# A nanobody against an Azospirillum transhydrogenase alpha subunit-like protein

Target, an NAD/NADP transhydrogenase alpha subunit-like protein from Azospirillum: MKTFILSDDAMGRPSAVLPAPTTTFTIVLSPGQAKMAPVPTGARVVLFSASAPFWARIGETAAVPTADVLDGNGPEANPVARALEGASLIGLAAASACAVSLSFYR

Starting nanobody, numbered sequentially along the chain: QVQLQESGGGLVQAGGSLRLSCAASGRTDSINIMGWFRQAPGKEREFVAAVNWGDGRTYYADSVKGRFTISRDNAKNTVFLQMNSLKPEDTAVYYCAGTRDDLLFLPLNDLDYWGKGTQVTVSS

Predicted starting complex, target first:
Amino acid sequence: MKTFILSDDAMGRPSAVLPAPTTTFTIVLSPGQAKMAPVPTGARVVLFSASAPFWARIGETAAVPTADVLDGNGPEANPVARALEGASLIGLAAASACAVSLSFYR
Amino acid sequence: QVQLQESGGGLVQAGGSLRLSCAASGRTDSINIMGWFRQAPGKEREFVAAVNWGDGRTYYADSVKGRFTISRDNAKNTVFLQMNSLKPEDTAVYYCAGTRDDLLFLPLNDLDYWGKGTQVTVSS
């Protein structure tokens, strides 16, 4: 698992890019399906990339919302990057077929 | 064919403890992951805890981490959920569930085996 630090350029200065991840999970969701992915030991940051829209929750289950969710526990639509803050699970759900790539950094 | 039977539910005051049991019968050698889900009235069913039979690794929802402990007996036929420091928010029907898959990614909509559920009520 790579550290979430920008790669150095040829002069030893921070670049605009992260190193390529070495710890990645792919989660395939059928339409309306929900799954949980385990967080690898030592992961502190997760990056998301997906083939279609999806919903996520760090540390809890996720579902595709079918009504207003006003209790503060609503899932996020299409997050890009999140600090995990000790969470052990990531909940994922999609209304249509979706493959979600999770890239983990320490 | 696997049948799951929950027991140990009931009424308890806030701050109290309960221990749920789930007895598996039938082709129990086909179970690779067992766990607990709960559903409160008007809410969607949510994950609570799971244990992988193969490596003994446990998983917890953040809402119960540090308060609940999943374990299994020596015969691998029974899982337990020790629930400590109970809150009114823990009030739900608790379901035992299992799957033949040994995947780390639990499909929340369609596990292979489900119990009938046991009511847990936490009063203030």
């Amino acid at each position: 698992m790579k550290t979430f630090i920008l790669s150095d350029d040829a002069m030893g200065r921070p670049s605009a890019v992260l190193p390529a991840p070495t710890t990645t999970f792919t989660i395939v969701l059928s339409p309306g399906q929900a799954k949980m992915a385990p967080v690898p030991t030592g992961a502190r940051v997760v990056l998301f990339s997906a083939s279609a829209p999806f919903w996520a929750r760090i540390g809890e289950t996720a579902a595709v919302p079918t009504a207003d969710v006003l209790d503060g526990n609503g899932p996020e639509a299409n997050p890009v990057a999140r600090a995990l803050e000790g969470a052990s699970l990531i909940g994922l759900a999609a209304a249509s077929a979706c493959a979600v790539s999770l890239s983990f950094y320490r | 064919q696997v049948q799951l039977q929950e027991s140990g539910g009931g009424l308890v005051q806030a701050g109290g403890s309960l221990r749920l049991s789930c007895a598996a019968s039938g082709r129990t050698d086909s179970i690779n992951i067992m766990g607990w889900f709960r559903q409160a009235p008007g809410k969607e069913r949510e994950f609570v805890a799971a244990v992988n039979w193969g490596d003994g690794r446990t998983y917890y929802a953040d809402s119960v981490k540090g308060r609940f402990t999943i374990s299994r007996d020596n015969a691998k036929n029974t899982v337990f959920l020790q629930m400590n420091s109970l809150k009114p928010e823990d009030t739900a029907v608790y379901y035992c569930a299992g799957t033949r898959d040994d995947l780390l990614f639990l499909p929340l909509n369609d596990l292979d085996y489900w119990g009938k559920g046991t009511q847990v009520t936490v009063s203030s």

All structures and outcomes here were predicted computationally, and none was tested experimentally.

## CDR3 and its neighbours in CDR2

The first step changed the binder's arginine 57 to serine, leucine 104 to asparagine and asparagine 109 to serine. Arg57 had grazed target Val39 and Thr41, Leu104 had rested on target Pro38, and Asn109 had hydrogen-bonded to the target's Ala34 backbone. The substitutions rendered the binder less potent in the prediction. No reliable pose emerged, leaving the cause unclear, and the starting design remained the parent sequence.

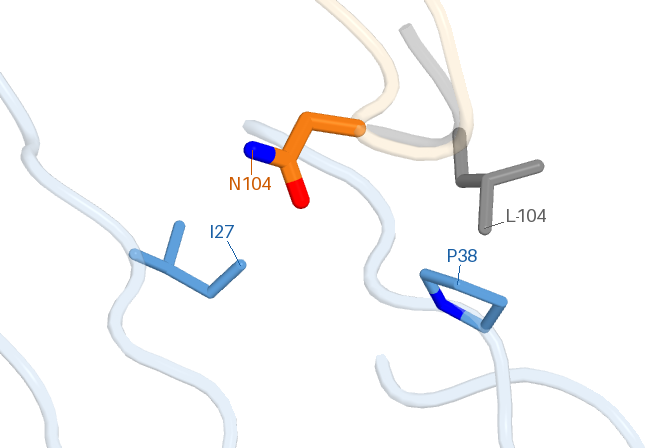
Leucine 104 to asparagine near target Ile27 and Pro38, with the old side chain gray, the new one orange and target residues blue. Each close-up shows one of several predicted models, with close polar atoms joined by dashes; the description keeps to bonds found in a majority of the models.

Next came the binder's leucine 104 to valine, phenylalanine 105 to tyrosine and leucine 108 to aspartate. Beside Leu104's contact, Phe105 had met target Phe25, Ile27 and Ala37, while Leu108 had paired backbones with target Ala34 and covered Ala34 to Met36 and Thr61. The model suggested lower affinity, and the parent sequence stayed. The placement was uncertain, but polar groups may have been costly on this largely nonpolar surface.

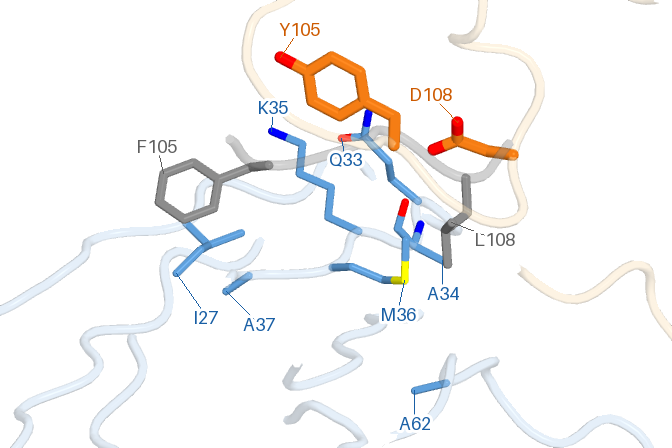
Leucine 108 to aspartate and phenylalanine 105 to tyrosine, overlaid on the earlier pose, near target Ile27 and Ala34 to Ala37.

The third step took the binder's tyrosine 59 to glutamate, leucine 108 to phenylalanine and asparagine 109 to leucine. Tyr59 had leaned on target Pro38, and the other two had bonded to target Ala34. In this variant the predicted hold was weaker, and it was dropped. No dependable pose showed why, though glutamate would replace a ring's nonpolar face with a charge.

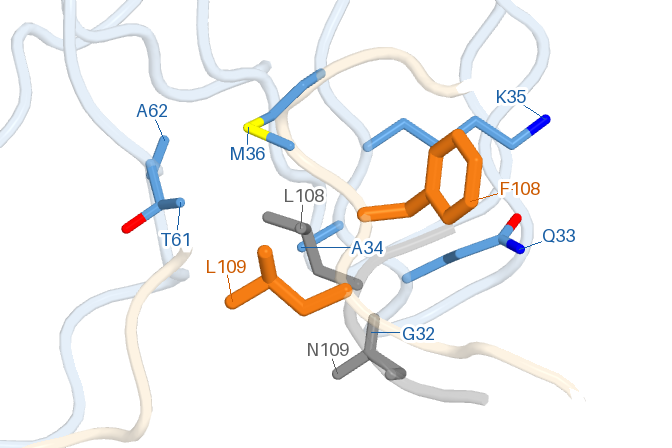
Leucine 108 to phenylalanine and asparagine 109 to leucine, overlaid on the earlier pose, near target Ala34, Met36 and Thr61.

## Along the CDR3 loop

The fourth step changed the binder's threonine 99 to glycine and aspartate 102 to leucine, neither having touched the target steadily. Provided both were present, the hold was predicted to tighten greatly, and this became the parent sequence. Leu102 settled on target Pro38 as Leu104 left it, and binder Leu106 and Leu108 lost their backbone pairing. Binder Phe37 reached target Met36, while Phe47 and Arg57 gained hydrogen bonds to target Thr61 and Val39, respectively. Gly99 made no steady contact, but its flexibility may have let the loop rearrange around the new leucine.

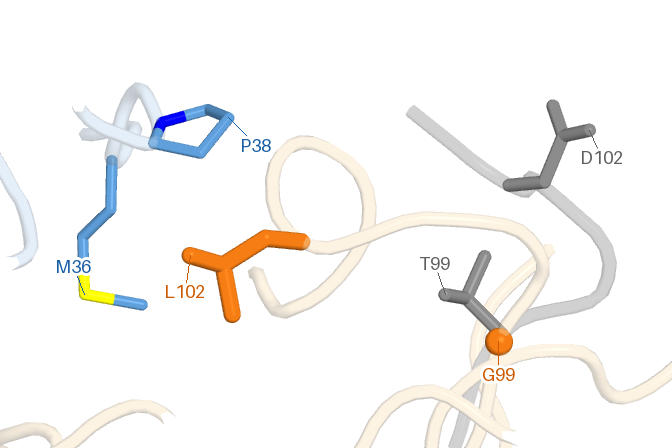
Aspartate 102 to leucine and threonine 99 to glycine, with the old binder overlaid on the new pose, near target Met36 and Pro38.

Then came the binder's asparagine 52 to aspartate, leucine 103 to tryptophan and phenylalanine 105 to leucine. Asn52 had lacked steady contact, Leu103 had lain against target Ile27, Ala37 and Pro38, and Phe105 had brushed target Met36. The trio rendered the binder more potent in the model and was carried forward. Trp103 paired backbones with target Met36 and covered it and Pro38, which Leu102 released. Leu105 also met Met36, while Asp52 stayed clear. Fuller burial of that methionine plausibly helped.

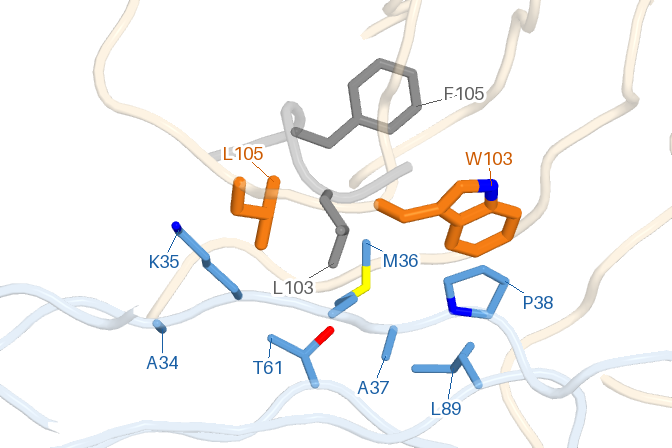
Leucine 103 to tryptophan and phenylalanine 105 to leucine near target Met36, Ala37 and Pro38.

The sixth step changed the binder's tryptophan 103 to isoleucine, leucine 104 to serine and leucine 108 to asparagine. Trp103 had held target Met36 and Pro38, Leu104 had touched target Lys35, and Leu108 had been disengaged. The model suggested higher affinity, giving a new parent sequence. Asn108 hydrogen-bonded to the target's Gly32 and Ala34 backbone, Ile103 met target Ile27 and Lys35, and Ser104 made no steady contact. Binder Leu102 took over target Met36 and Pro38, Leu106 reached target Lys35, and Glu46 no longer sat close to the like-charged target Glu60. An amide suits exposed backbone, though no substitution could be credited alone.

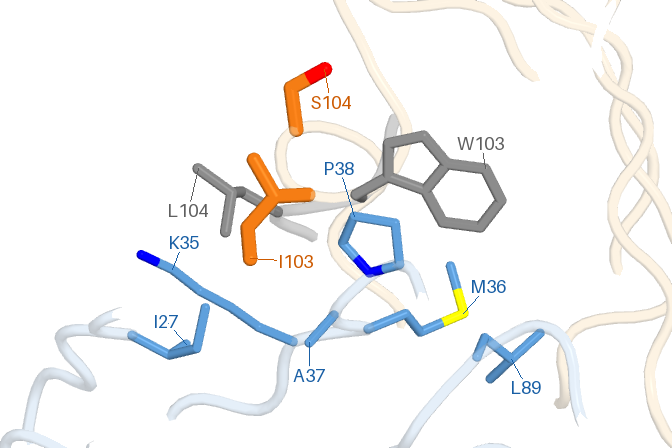
Tryptophan 103 to isoleucine and leucine 104 to serine near target Ile27, Lys35, Met36 and Pro38.

## Around target Met36 and Pro38

The seventh step took the binder's arginine 57 to lysine, tyrosine 59 to alanine and proline 107 to alanine. Arg57 had bonded to the target's Val39 backbone, Tyr59 had covered target Pro38 and Ser88, and Pro107 had nestled against target Ala34, Met36 and Thr61. This variant's predicted hold was much weaker, and it was discarded. No credible pose formed, perhaps because alanines could not fill the space left by the rings.

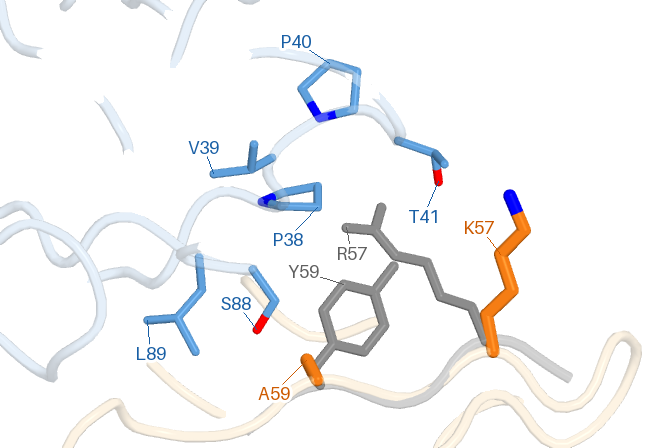
Arginine 57 to lysine and tyrosine 59 to alanine, overlaid on the earlier pose, near target Pro38, Val39 and Ser88.

Next were the binder's isoleucine 103 to valine, leucine 105 to arginine and proline 107 to arginine. Ile103 and Pro107 had been seated as described, while Leu105 now only skimmed target Met36. With these present, the hold was expected to loosen greatly, so the parent sequence stood. Val103 kept target Lys35 but lost Ile27, both arginines hardly reached the target, and binder Asn108 lost its bond to target Gly32. Long, charged side chains probably fitted this nonpolar patch poorly.

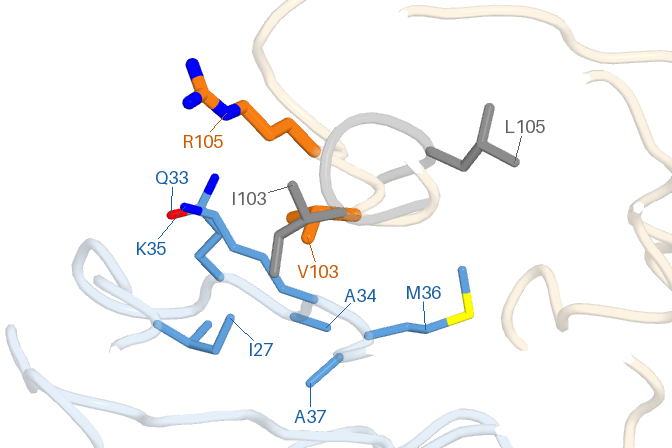
Isoleucine 103 to valine and leucine 105 to arginine near target Ile27 and Ala34 to Met36.

The ninth step changed the binder's tyrosine 59 to aspartate and leucine 105 to isoleucine, at target Pro38 and Ser88 and the edge of Met36, respectively. The pair rendered the binder far less potent computationally and was rejected. The pose was unresolved, but trading a well-seated ring for a charge seemed the likelier cause.

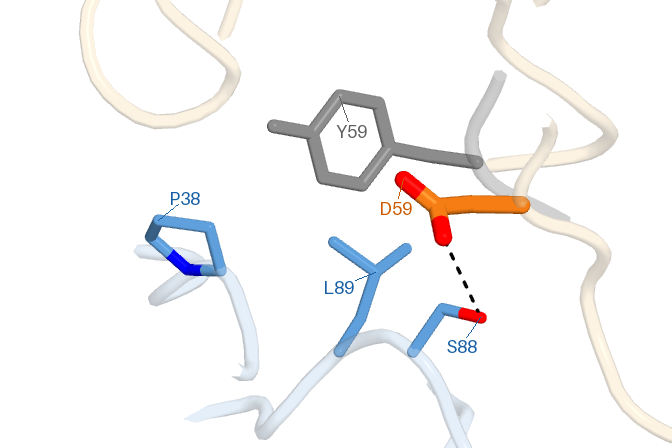
Tyrosine 59 to aspartate near target Pro38, Ser88 and Leu89.

Then came the binder's aspartate 29 to serine, leucine 105 to lysine and asparagine 108 to threonine. Asp29 had lacked steady contact, Leu105 had skimmed target Met36, and Asn108 had bonded to target Gly32 and Ala34. The model suggested much lower affinity, and none was kept. Ser29 and Lys105 made no steady contact, and Thr108 only grazed Ala34, perhaps too short to replace the amide. Binder Leu102 and Leu106 also lost their packing.

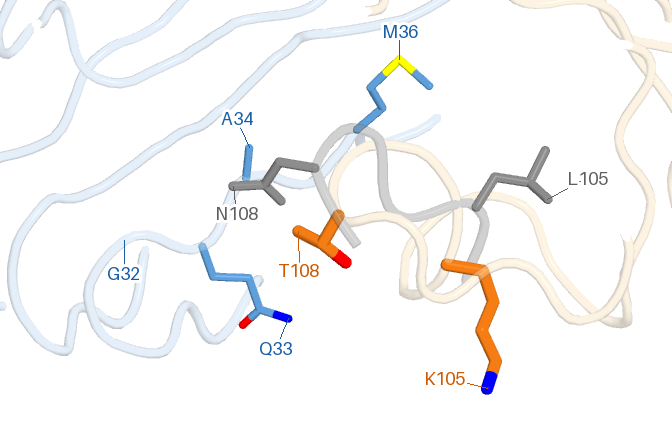
Asparagine 108 to threonine and leucine 105 to lysine near target Gly32, Ala34 and Met36.

The eleventh step took the binder's tyrosine 59 to leucine, leucine 102 to tyrosine and leucine 106 to lysine. The first two had shared target Pro38, and Leu106 had lain along target Lys35. The variant's computed hold was far weaker, and it was set aside. Without a trustworthy pose, repulsion between the lysines was only one possible explanation.

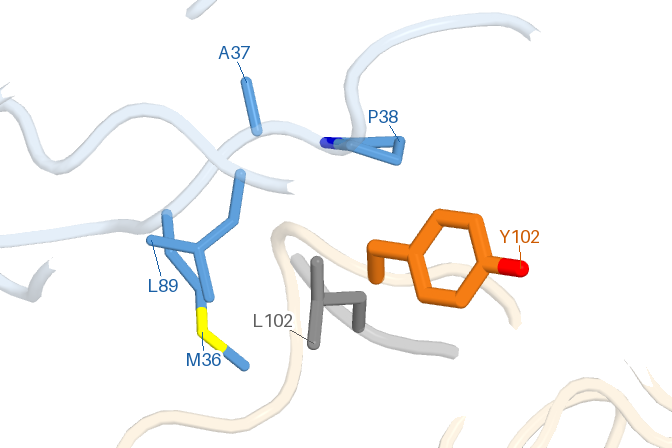
Leucine 102 to tyrosine near target Met36, Pro38 and Leu89.

Next came the binder's arginine 57 to glutamine, tyrosine 59 to phenylalanine and leucine 102 to methionine, where the old residues had engaged target Val39, Pro38 and Ser88, and Met36 and Pro38, respectively. Given these substitutions, the hold was predicted to loosen sharply, leaving the parent sequence in place. Phe59 and Met102 preserved their contacts, and Met102 added target Leu89. However, Gln57 lost the Val39 bond, and binder Pro107 and Asn108 partly disengaged, which may have mattered more.

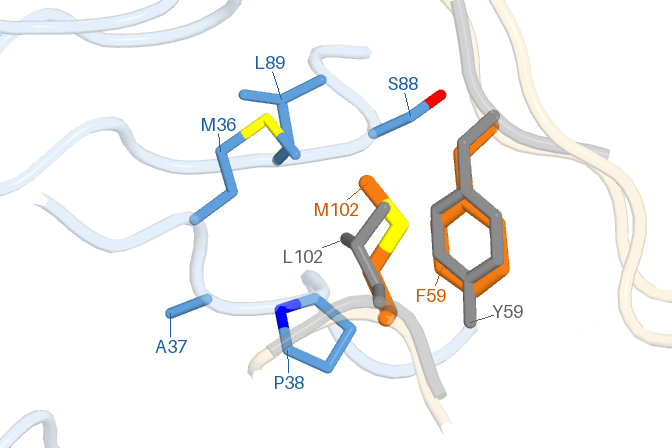
Leucine 102 to methionine and tyrosine 59 to phenylalanine near target Met36, Pro38, Ser88 and Leu89.

The thirteenth step changed the binder's arginine 57 to asparagine and proline 107 to phenylalanine, which had met target Val39 and the Ala34, Met36 and Thr61 patch, respectively. This rendered the binder much less potent in the model and was not retained. No firm pose emerged, but asparagine may have lacked reach, and phenylalanine lacked proline's backbone constraint.

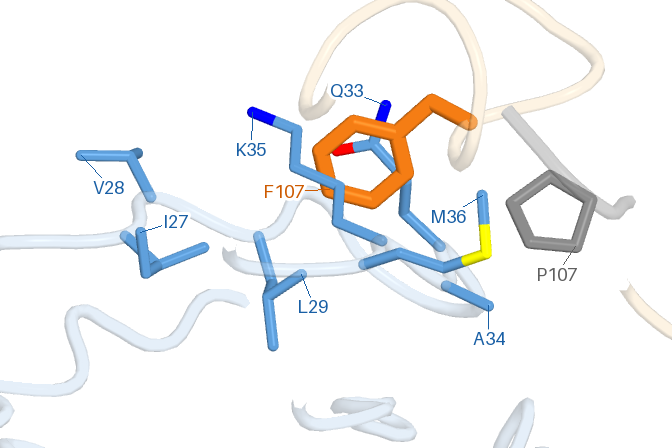
Proline 107 to phenylalanine, overlaid on the earlier pose, near target Ile27 and Gln33 to Met36.

## The target backbone from Gly32 to Ala34

Then came the binder's arginine 57 to lysine, isoleucine 103 to glycine and asparagine 108 to leucine. The old residues had engaged target Val39, Ile27 and Lys35, and Gly32 to Ala34, respectively. The model suggested far lower affinity, and the parent sequence stayed. Lys57 and Leu108 made only glancing contact, Gly103 made no steady one, and binder Phe37, Leu102 and Pro107 all left target Met36. Losing the flanking anchors probably unseated the centre.

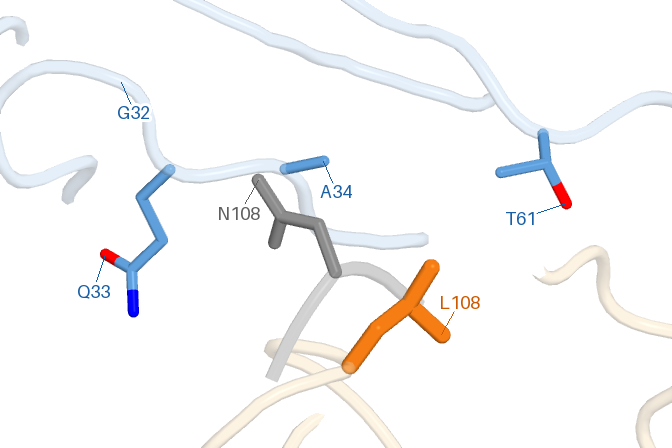
Asparagine 108 to leucine near target Gly32, Gln33, Ala34 and Thr61.

The fifteenth step took the binder's aspartate 52 to asparagine and glycine 99 to threonine, both without steady contact, and asparagine 108 to tyrosine, beside target Gly32 to Ala34. This variant's modelled hold was much weaker, and it was dropped. Its placement was unreliable, but Thr99 may have restricted the loop, and Tyr108 removed the bonding amide.

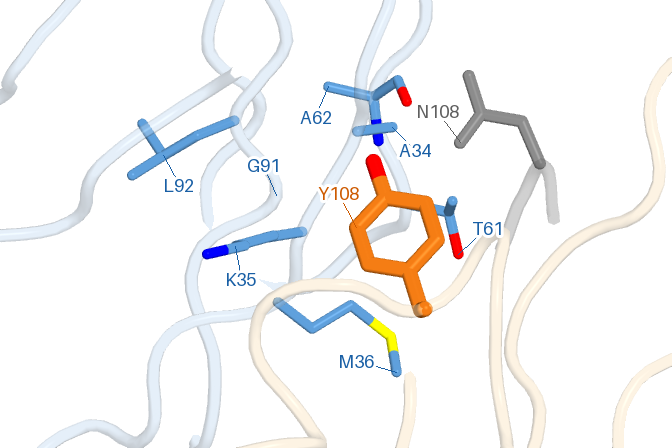
Asparagine 108 to tyrosine, overlaid on the earlier pose, near target Ala34, Met36 and Thr61.

The next step changed the binder's leucine 102 to alanine, isoleucine 103 to glycine and asparagine 108 to leucine. These had covered target Met36 and Pro38, Ile27 and Lys35, and Gln33 and Ala34, respectively. With all present, the hold was predicted to loosen greatly, and they were rejected. The pose shifted, with Leu108 pairing backbones with target Ala34 and binder Asp110 bonding to target Gln33. That apparently could not offset the packing lost at Ala102 and Gly103.

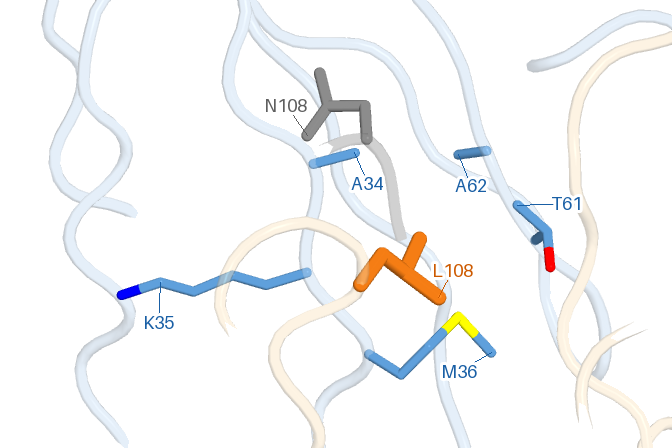
Asparagine 108 to leucine, with the old binder overlaid on the new pose, near target Ala34, Met36 and Thr61.

## The whole interface

The best design, from the sixth step, had a confidently modelled interface and was predicted to bind far better than the start: QVQLQESGGGLVQAGGSLRLSCAASGRTDSINIMGWFRQAPGKEREFVAAVDWGDGRTYYADSVKGRFTISRDNAKNTVFLQMNSLKPEDTAVYYCAGGRDLISLLPNNDLDYWGKGTQVTVSS

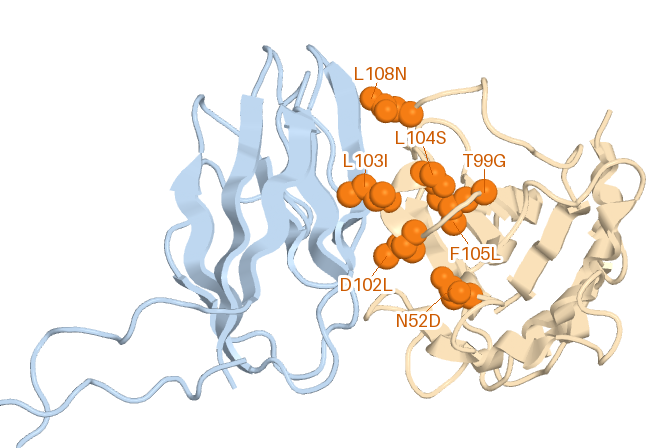
The final complex, with the target pale blue, the binder pale orange and side chains differing from the start as orange spheres.

The predictions favored nonpolar cover over target Met36 and Pro38, supplied by the binder's Phe37, Phe47, Tyr59, Leu102 and Pro107, with Ile103 reaching target Ile27 and Leu106 along target Lys35. They also favored flexible Gly99 and polar anchors on the target backbone, with binder Arg57 at Val39 and Asn108 at Gly32 and Ala34. The binder's framework residues Tyr60, Asp62, Ser63 and Lys65, never varied, bonded to target Gly59, Glu60, Gly86 and Ser88.

Because substitutions came in groups, individual preferences remained inferences. The predictions argued against charges at binder positions 59 and 105 to 107, shrinking Leu102 or Ile103, and replacing Arg57, Pro107 or Asn108.